# Side-chain swaps in a nanobody against a TfoX/Sxy family protein

The target is a TfoX/Sxy family protein from Nitrososphaerota, possibly a single domain of it: MKFQKANAEMVSFFDAIAPAAGAGIEKRKMFGYPCRFVNGNLFMGLYNNNMILRLPENDRADFVKLGGKPFEPMPGRIMKEYVLVPKEMIRSRGLKAWIGRSLSYASALPPKQKKAKKKK

The starting binder is a nanobody (VHH) of 120 residues: EVQLVESGGGLVQPGGSLRLSCTTSTSLFDLIGVGWYRQAPGKQRELVASIPFLGNINYADSMKGRFTISRDNARNTVFLEMNNLTTEDTAVYYCNAGRSDRGGNVYEYWGQGTQVTVSS

Backbone model:
């Protein structure tokens, strides 16, 4: 089953609310979904129709109390640093503050470099 | 480490069809997403189609209706069925896959590419 119409609306919303490129922030797409990296570290993105945020442990605990869920892109394989943003929060006034916390967290992580592509 | 091997490229006449295959060295159930990109001479690499592990298939708007992505989980193979090809579809086609670790890192893998040439 395809959700392409819903994906387009969520992509437009994501692009409107996510930090702009610049100052170490890079706009990328993974599997057709928009993502944001800072200094080579992923901190927010879409996966299917869900927005995900990378957050430190204390913020993740608070986020779960507000209805957030662990991000599990594959059954039994939780990416522990990420949370799913609940639908109720997508349009909330507090979402930008959580995005800011995500950016601050990822900005403090060790920078990552892109892997060199091998050619033969 | 994930190895991706594309096959099925070649020379085809306008209006023709090709089926590309990408075999992965690991189970498709270990990957957070798979997809096909292409790069024509002098152009940036662009998404053609992708399948996240849990979620919607994504197609670039210009390929919708002509190209179909699918996967065979038992054979660890991702397919791209291409129909009604035009000279503008001439490009190197790359298989792409993603994997995550438990610490929140995301890794992307690329195949070496397979050439598709649409020429009369």
């Amino acid at each position: 089953m395809k959700f392409q119409k819903a994906n387009a609306e969520m992509v437009s919303f994501f692009d409107a609310i996510a930090p702009a490129a610049g100052a170490g922030i890079e706009k990328r797409k993974m599997f057709g979904y928009p993502c944001r990296f800072v200094n080579g570290n992923l901190f927010m993105g879409l996966y299917n129709n869900n927005m995900i945020l990378r957050l430190p442990e204390n913020d993740r605990a608070d986020f779960v109390k507000l209805g957030g869920k662990p991000f599990e892109p594959m059954p039994g394989r939780i990416m522990k640093e990420y949370v799913l943003v609940p639908k109720e929060m997508i349009r909330s006034r507090g979402l930008k503050a959580w995005i800011g916390r995500s950016l601050s967290y990822a900005s403090a992580l060790p920078p990552k470099q892109k892997k060199a592509k091998k050619k033969k | 480490e994930v190895q991706l091997v594309e096959s099925g490229g070649g020379l085809v006449q306008p209006g023709g069809s090709l089926r590309l295959s990408c075999t992965t060295s690991t189970s498709l159930f270990d990957l957070i997403g798979v997809g096909w990109y292409r790069q024509a001479p002098g152009k940036q690499r662009e998404l053609v189609a992708s399948i996240p592990f849990l979620g919607n298939i994504n197609y670039a708007d210009s390929m919708k209706g002509r190209f179909t992505i699918s996967r065979d989980n038992a054979r660890n193979t991702v397919f791209l069925e291409m129909n009604n090809l035009t000279t503008e579809d001439t490009a190197v086609y790359y298989c792409n896959a993603g994997r995550s670790d438990r610490g929140g890192n995301v890794y992307e893998y690329w195949g070496q590419g397979t050439q598709v040439t649409v020429s009369s």

The site draws on the target's strands, including Y33, Y47, R54 and Y82, and on its loops, including F3 to K5, F31, the stretch from F71 to E81, and K112. Numbering is sequential along each chain and follows no antibody scheme. All structures and binding effects described here are computed, not measured.

Every swap is in the binder, and each mutant is compared with the working design, the best one so far. Initially this is the starting nanobody, which the model cannot place reliably on the target.

## The CDR3 loop

The first mutant carries R102G and N105S in CDR3, where neither original residue has an assignable partner. The pair is predicted to be deleterious and is dropped. The binder's placement remains uncertain, so contacts offer no explanation.

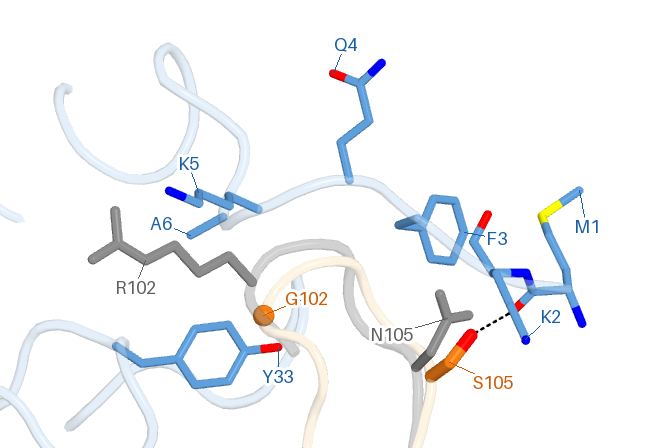
R102G and N105S near target M1 to A6 and Y33, with the old binder laid onto the new pose (old side chains gray, new ones orange, target residues blue). In every panel, a dashed line is a polar contact in that particular model; the text follows the consensus of the predictions, so the two can differ.

S100M and N105D also alter CDR3 residues without defined contacts. This mutant is more likely to bind, by the model, and becomes the working design. A pose emerges in which M100 rests against target F71, M79 and Y82, while D105 forms salt bridges with target R54 and K112. A flexible hydrophobic side chain plausibly suits the first patch and a carboxylate the second, but this mutant cannot separate their contributions.

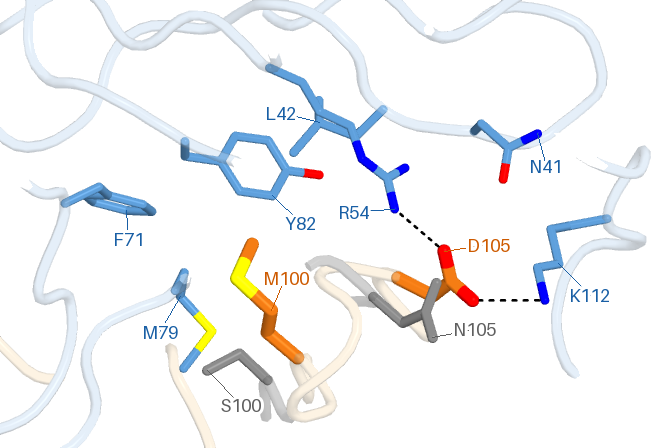
S100M and N105D with target R54, F71, M79, Y82 and K112.

## CDR2 and its neighbours

P52I replaces a CDR2 proline that lies against target Y47. The swap is predicted to improve binding and is carried forward. I52 keeps that contact and also reaches target F31, Y33 and N48, probably because its branched side chain fills this largely aromatic surface better. Nearby, binder I32, N56 and N58 gain contacts with target Y47, N48 and K5, respectively. Binder L54 lets go of target Y47 and P73, and binder W110 leaves target K117.

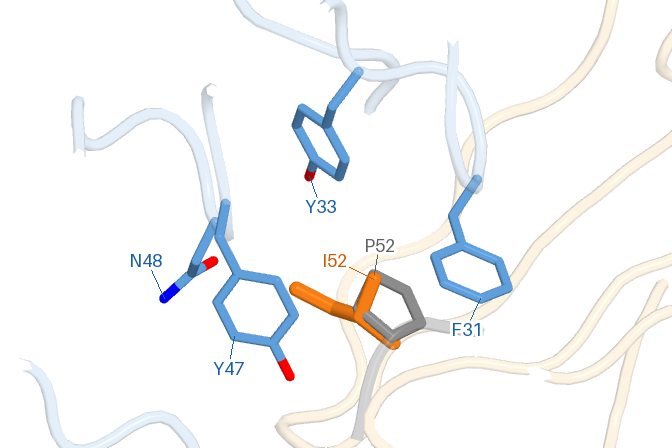
P52I with target F31, Y33, Y47 and N48.

The next mutant combines V34I, at a CDR1 residue that grazes target F31, with D105Y, at the aspartate paired with target R54 and K112. The modelled interface deteriorates, and neither swap is kept. I34 is as marginal as the valine, while Y105 leans on K112 without either salt bridge. Losing the polar link to R54 may be the cost, though V34I could contribute.

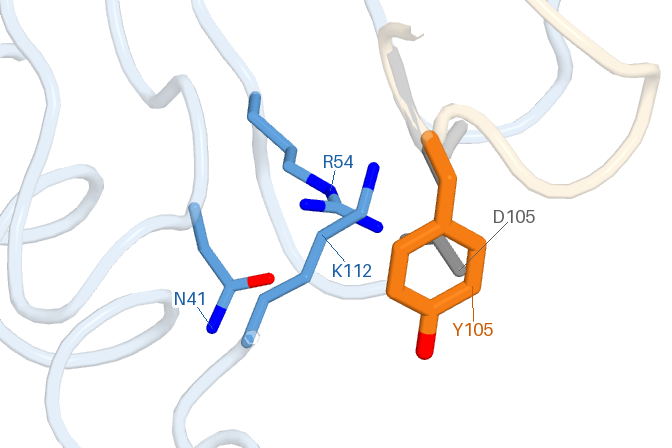
D105Y with target N41, R54 and K112.

G55I and I57F both lie in CDR2. G55 has no lasting target contact, whereas I57 sits against target F3 and shares a backbone hydrogen bond with target Q4. Together the swaps are predicted to be beneficial, and both enter the working design. I55 now meets target M74, a plausible hydrophobic gain, and F57 preserves the isoleucine's contacts.

The pose also shifts. Binder Y37 and L47, both in the framework, engage target F31, and the backbone of binder L31 bonds to target R77. Binder D30 loses its salt bridge to R77, and binder I32 leaves target Y47.

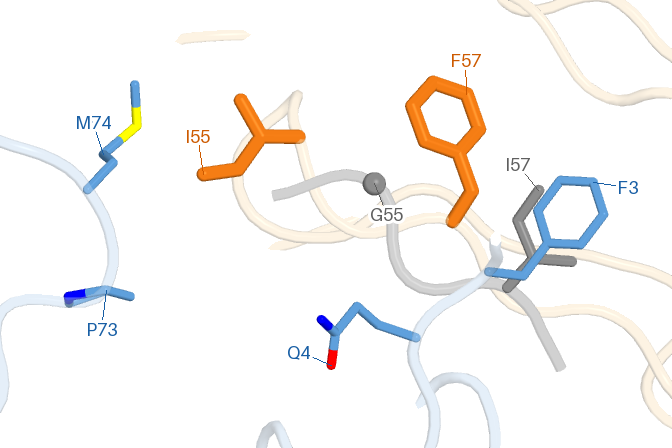
G55I and I57F with target F3, Q4, P73 and M74.

## Around the target's N-terminus

F57I and Y59F change CDR2 residues that flank target F3, with F57 also bonded to the Q4 backbone. The combination is predicted to be neutral, so the working design stands. I57 keeps the backbone bond but turns to target M1, and F59 stays on F3. The tyrosine hydroxyl appears dispensable.

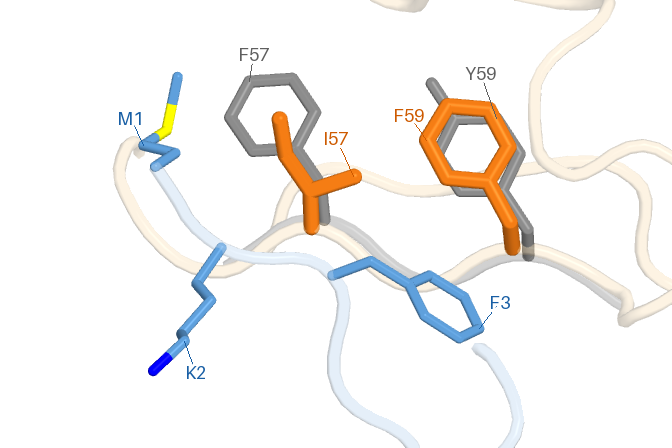
F57I and Y59F with target M1, K2 and F3.

N58W replaces an asparagine that hydrogen-bonds to the backbone of target F31. The swap is predicted to be harmless but brings no advantage, and it is not adopted. W58 spreads over target K5 and G32, and the backbone of binder Y59 gains a bond to K5. Both position 58 and binder Y37 lose their bonds to F31, so gains and losses may cancel.

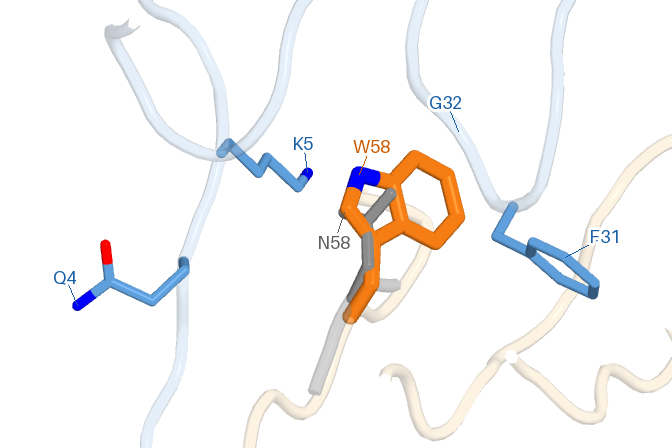
N58W with target Q4, K5, F31 and G32.

N58W is next paired with D105N, altering both the partner of the target F31 backbone and the aspartate bridging target R54 and K112. Predicted binding is essentially unchanged, and the mutant is set aside. W58 behaves as before, while N105 hydrogen-bonds to R54 in place of the salt bridges. Comparison with N58W alone suggests that position 105 does not need a charge. Since the starting nanobody also has N105, the early gain may owe more to M100.

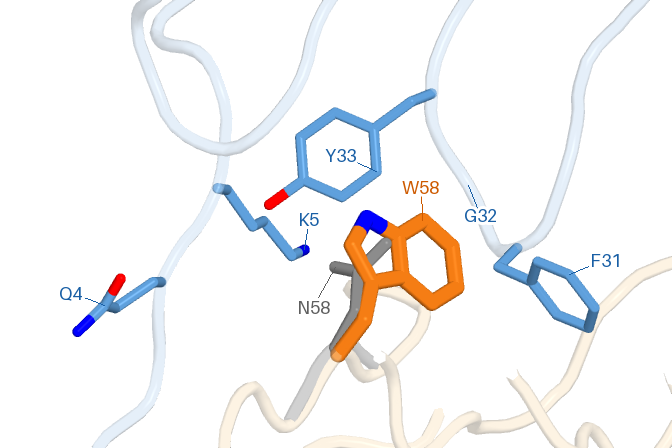
N58W with target Q4, K5, F31, G32 and Y33.

F57I alone removes the ring beside target F3 and Q4. The reversion is predicted to be neutral, and F57 stays. I57 only brushes those residues, and binder N58 loses its bond to the target F31 backbone. Because this mutant retains I55 and matches the working design, G55I is the likely source of the earlier joint improvement.

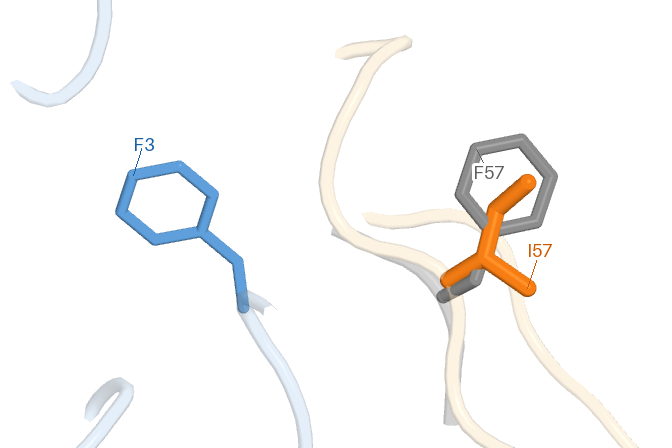
F57I beside target F3.

## Target F31 and the surrounding surface

G33R alters a CDR1 glycine at the edge of target F31. Its companion, S50V, alters a CDR2 serine that touches the same residue and hydrogen-bonds to its backbone. The mutant is far less likely to bind, by the model, and is discarded. No dependable pose remains. Arginine may crowd F31, and valine cannot supply the serine's hydroxyl, but either swap could be responsible.

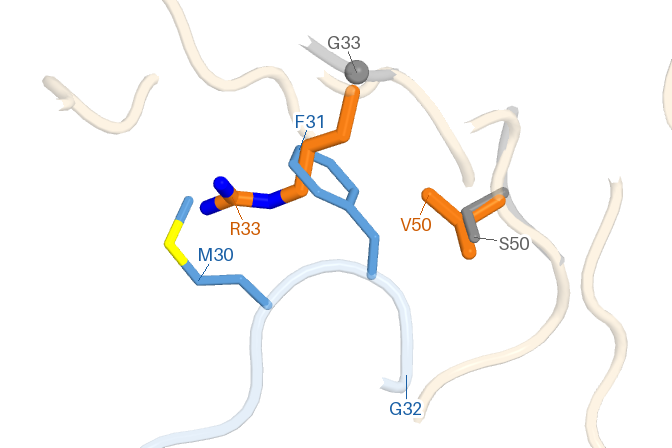
G33R and S50V laid onto the earlier design's pose, with target M30, F31 and G32.

Y59F and D105N modify the tyrosine on target F3 and the aspartate between target R54 and K112. The modelled interface neither improves nor deteriorates appreciably, and the working design is retained. F59 holds its place on F3, and N105 again bonds to R54. Both conservative swaps seem to preserve what is useful at their positions.

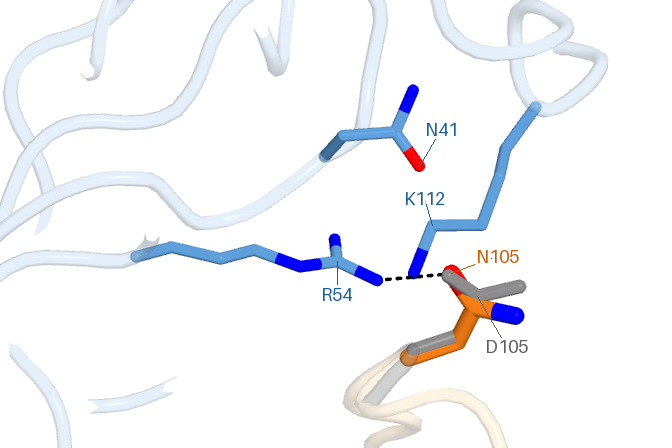
D105N with target N41, R54 and K112.

F53V and Y59K each replace a CDR2 aromatic residue. F53 nestles among target Y47, F71, P73, R77 and M79, while Y59 lies on target F3. The pair is predicted to impair binding severely and is rejected. V53 finds no stable partner, and K59 hardly reaches F3. Binder I52 gains target N48, but binder L31 loses target R77, and binder N56 loses target Y33 and Y47. Valine is probably too short for the pocket, although the lysine may share the blame.

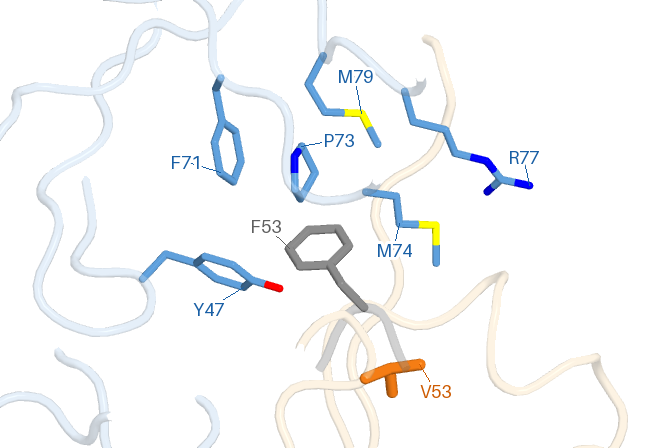
F53V with target Y47, F71, P73, M74, R77 and M79.

S50Y and F57W enlarge the serine bonded to the target F31 backbone and the phenylalanine beside target F3 and Q4. This combination is predicted to be strongly deleterious and is not kept. Y50 still touches F31 but lacks the hydrogen bond. W57 trades the Q4 bond for one to the F3 backbone and contacts target F3, K5 and Y33. Although binder I52 gains F3, binder Y37, F53 and N56 lose links to target F31, F71 and Y33, respectively. The added bulk may push CDR2 out of position, with neither swap singled out.

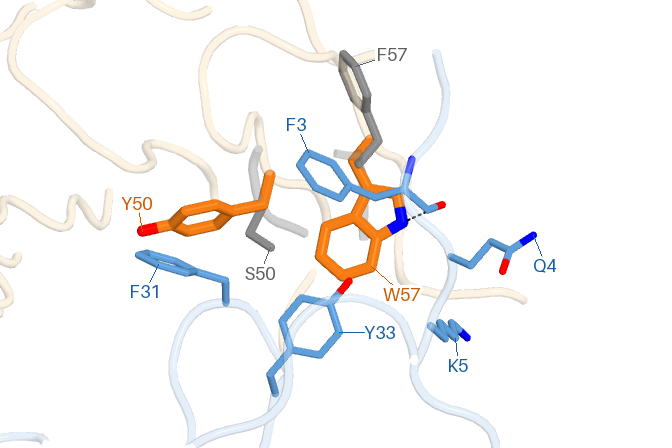
S50Y and F57W with target F3, Q4, K5, F31 and Y33.

## Across CDR2 and CDR3

N58L and G103N replace the CDR2 asparagine bonded to the target F31 backbone and a CDR3 glycine whose backbone bonds to target R54. The mutant is about as likely to bind, by the model, and is not adopted. L58 exchanges its hydrogen bond for contact with target K5 and Y33. N103 keeps the R54 bond, presumably because that bond needs no particular side chain.

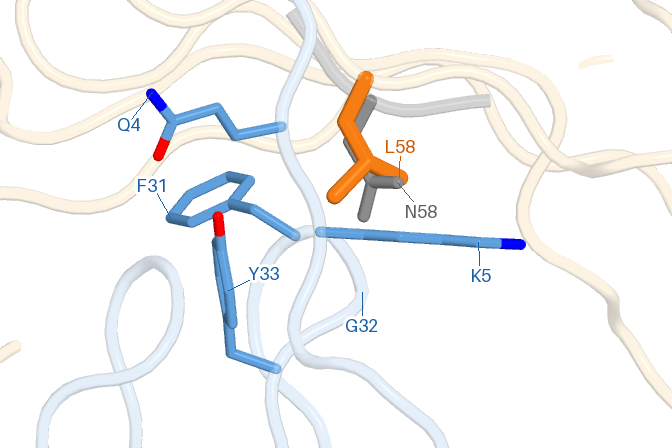
N58L with target Q4, K5, F31, G32 and Y33.

F53I and L54I alter the binder's ring in the pocket between target Y47 and M79, and the adjacent leucine on target M74. The modelled interface deteriorates sharply, so both are dropped. I53 makes no persistent contact, and I54 moves to target Y47 and P73. Binder L31 and N56 lose the same links as with F53V and Y59K. New contacts from binder I55, Y59 and Y107 to target Y47, K5 and K112, respectively, do not compensate. The recurring pattern suggests that the F53 ring anchors the loop, though it is never swapped alone.

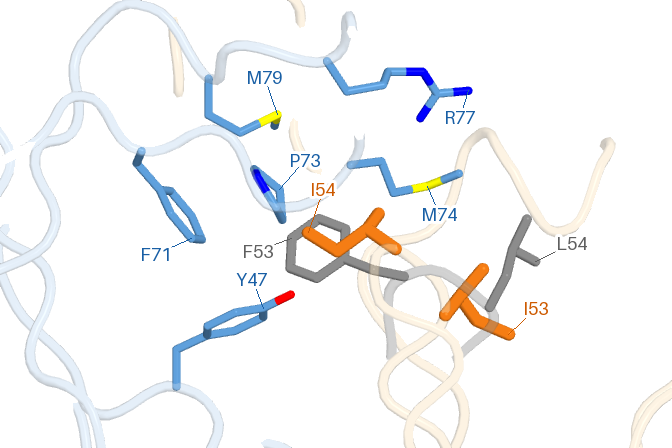
F53I and L54I with target Y47, F71, P73, M74, R77 and M79.

A97T and G103H change a CDR3 alanine that skims target F31 and the glycine bonded to target R54. They are predicted to be harmless, without benefit, and the working design stays. T97 remains peripheral, and H103 preserves the backbone bond, consistent with a side chain that has little role in the interface.

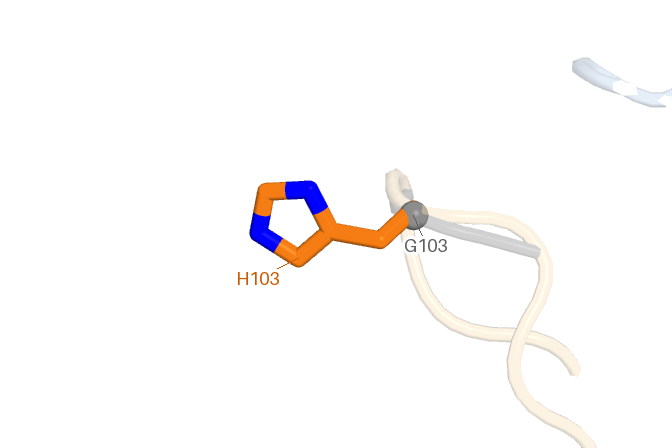
G103H, with no target residue close enough to be drawn.

D105Y and Y107V replace the aspartate bridging target R54 and K112 and a tyrosine in faint contact with K112. The pair is predicted to be very harmful and is rejected. Y105 lies against target N41 and K112, and V107 reaches target A116. Binder D101 picks up a salt bridge to K112, and binder I55 touches target M1. As in the other D105Y mutant, position 105 loses R54, which aspartate and asparagine both engage in this pose. That is a plausible cause, but Y107V may add to the damage.

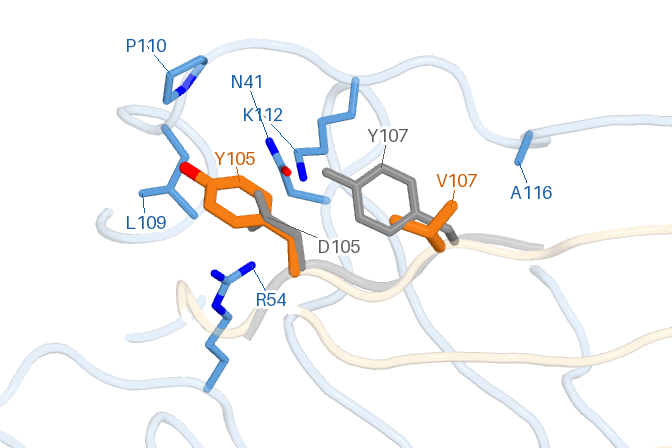
D105Y and Y107V with target N41, R54, K112 and A116.

## What the target asks of a binder

The best design carries P52I, G55I, I57F, S100M and N105D: EVQLVESGGGLVQPGGSLRLSCTTSTSLFDLIGVGWYRQAPGKQRELVASIIFLINFNYADSMKGRFTISRDNARNTVFLEMNNLTTEDTAVYYCNAGRMDRGGDVYEYWGQGTQVTVSS

It is predicted to bind far better than the starting nanobody, although its modelled interface is only moderately certain.

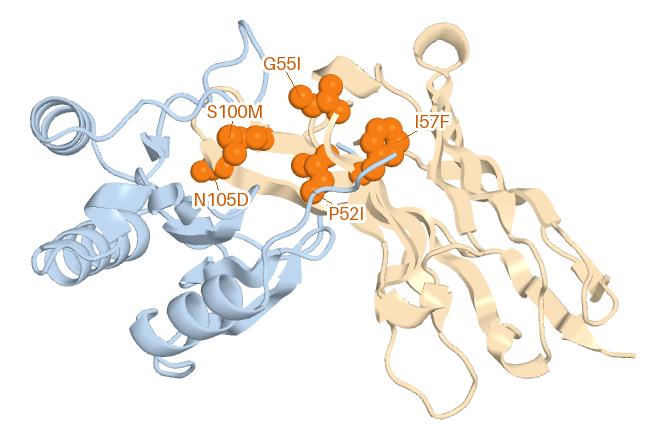
The whole complex, with the target pale blue, the binder pale orange and side chains that differ from the start as orange spheres.

The predictions favor a hydrophobic CDR2, with I52 against target F31, Y33 and Y47, the F53 ring between target Y47, F71, P73, R77 and M79, and I55 on target M74. Small residues at binder positions 33 and 50 appear to suit target F31, with the S50 hydroxyl bonding to its backbone. In CDR3, the model favors M100 on target M79 and Y82, and aspartate or asparagine at 105 facing target R54.

There is more freedom at binder position 57 (phenylalanine or isoleucine), 58 (asparagine, leucine or tryptophan), 59 (tyrosine or phenylalanine) and 103 (glycine, asparagine or histidine). The predictions argue against shrinking F53, crowding target F31, replacing S50 or putting tyrosine at 105, though each of these cautions rests on paired swaps.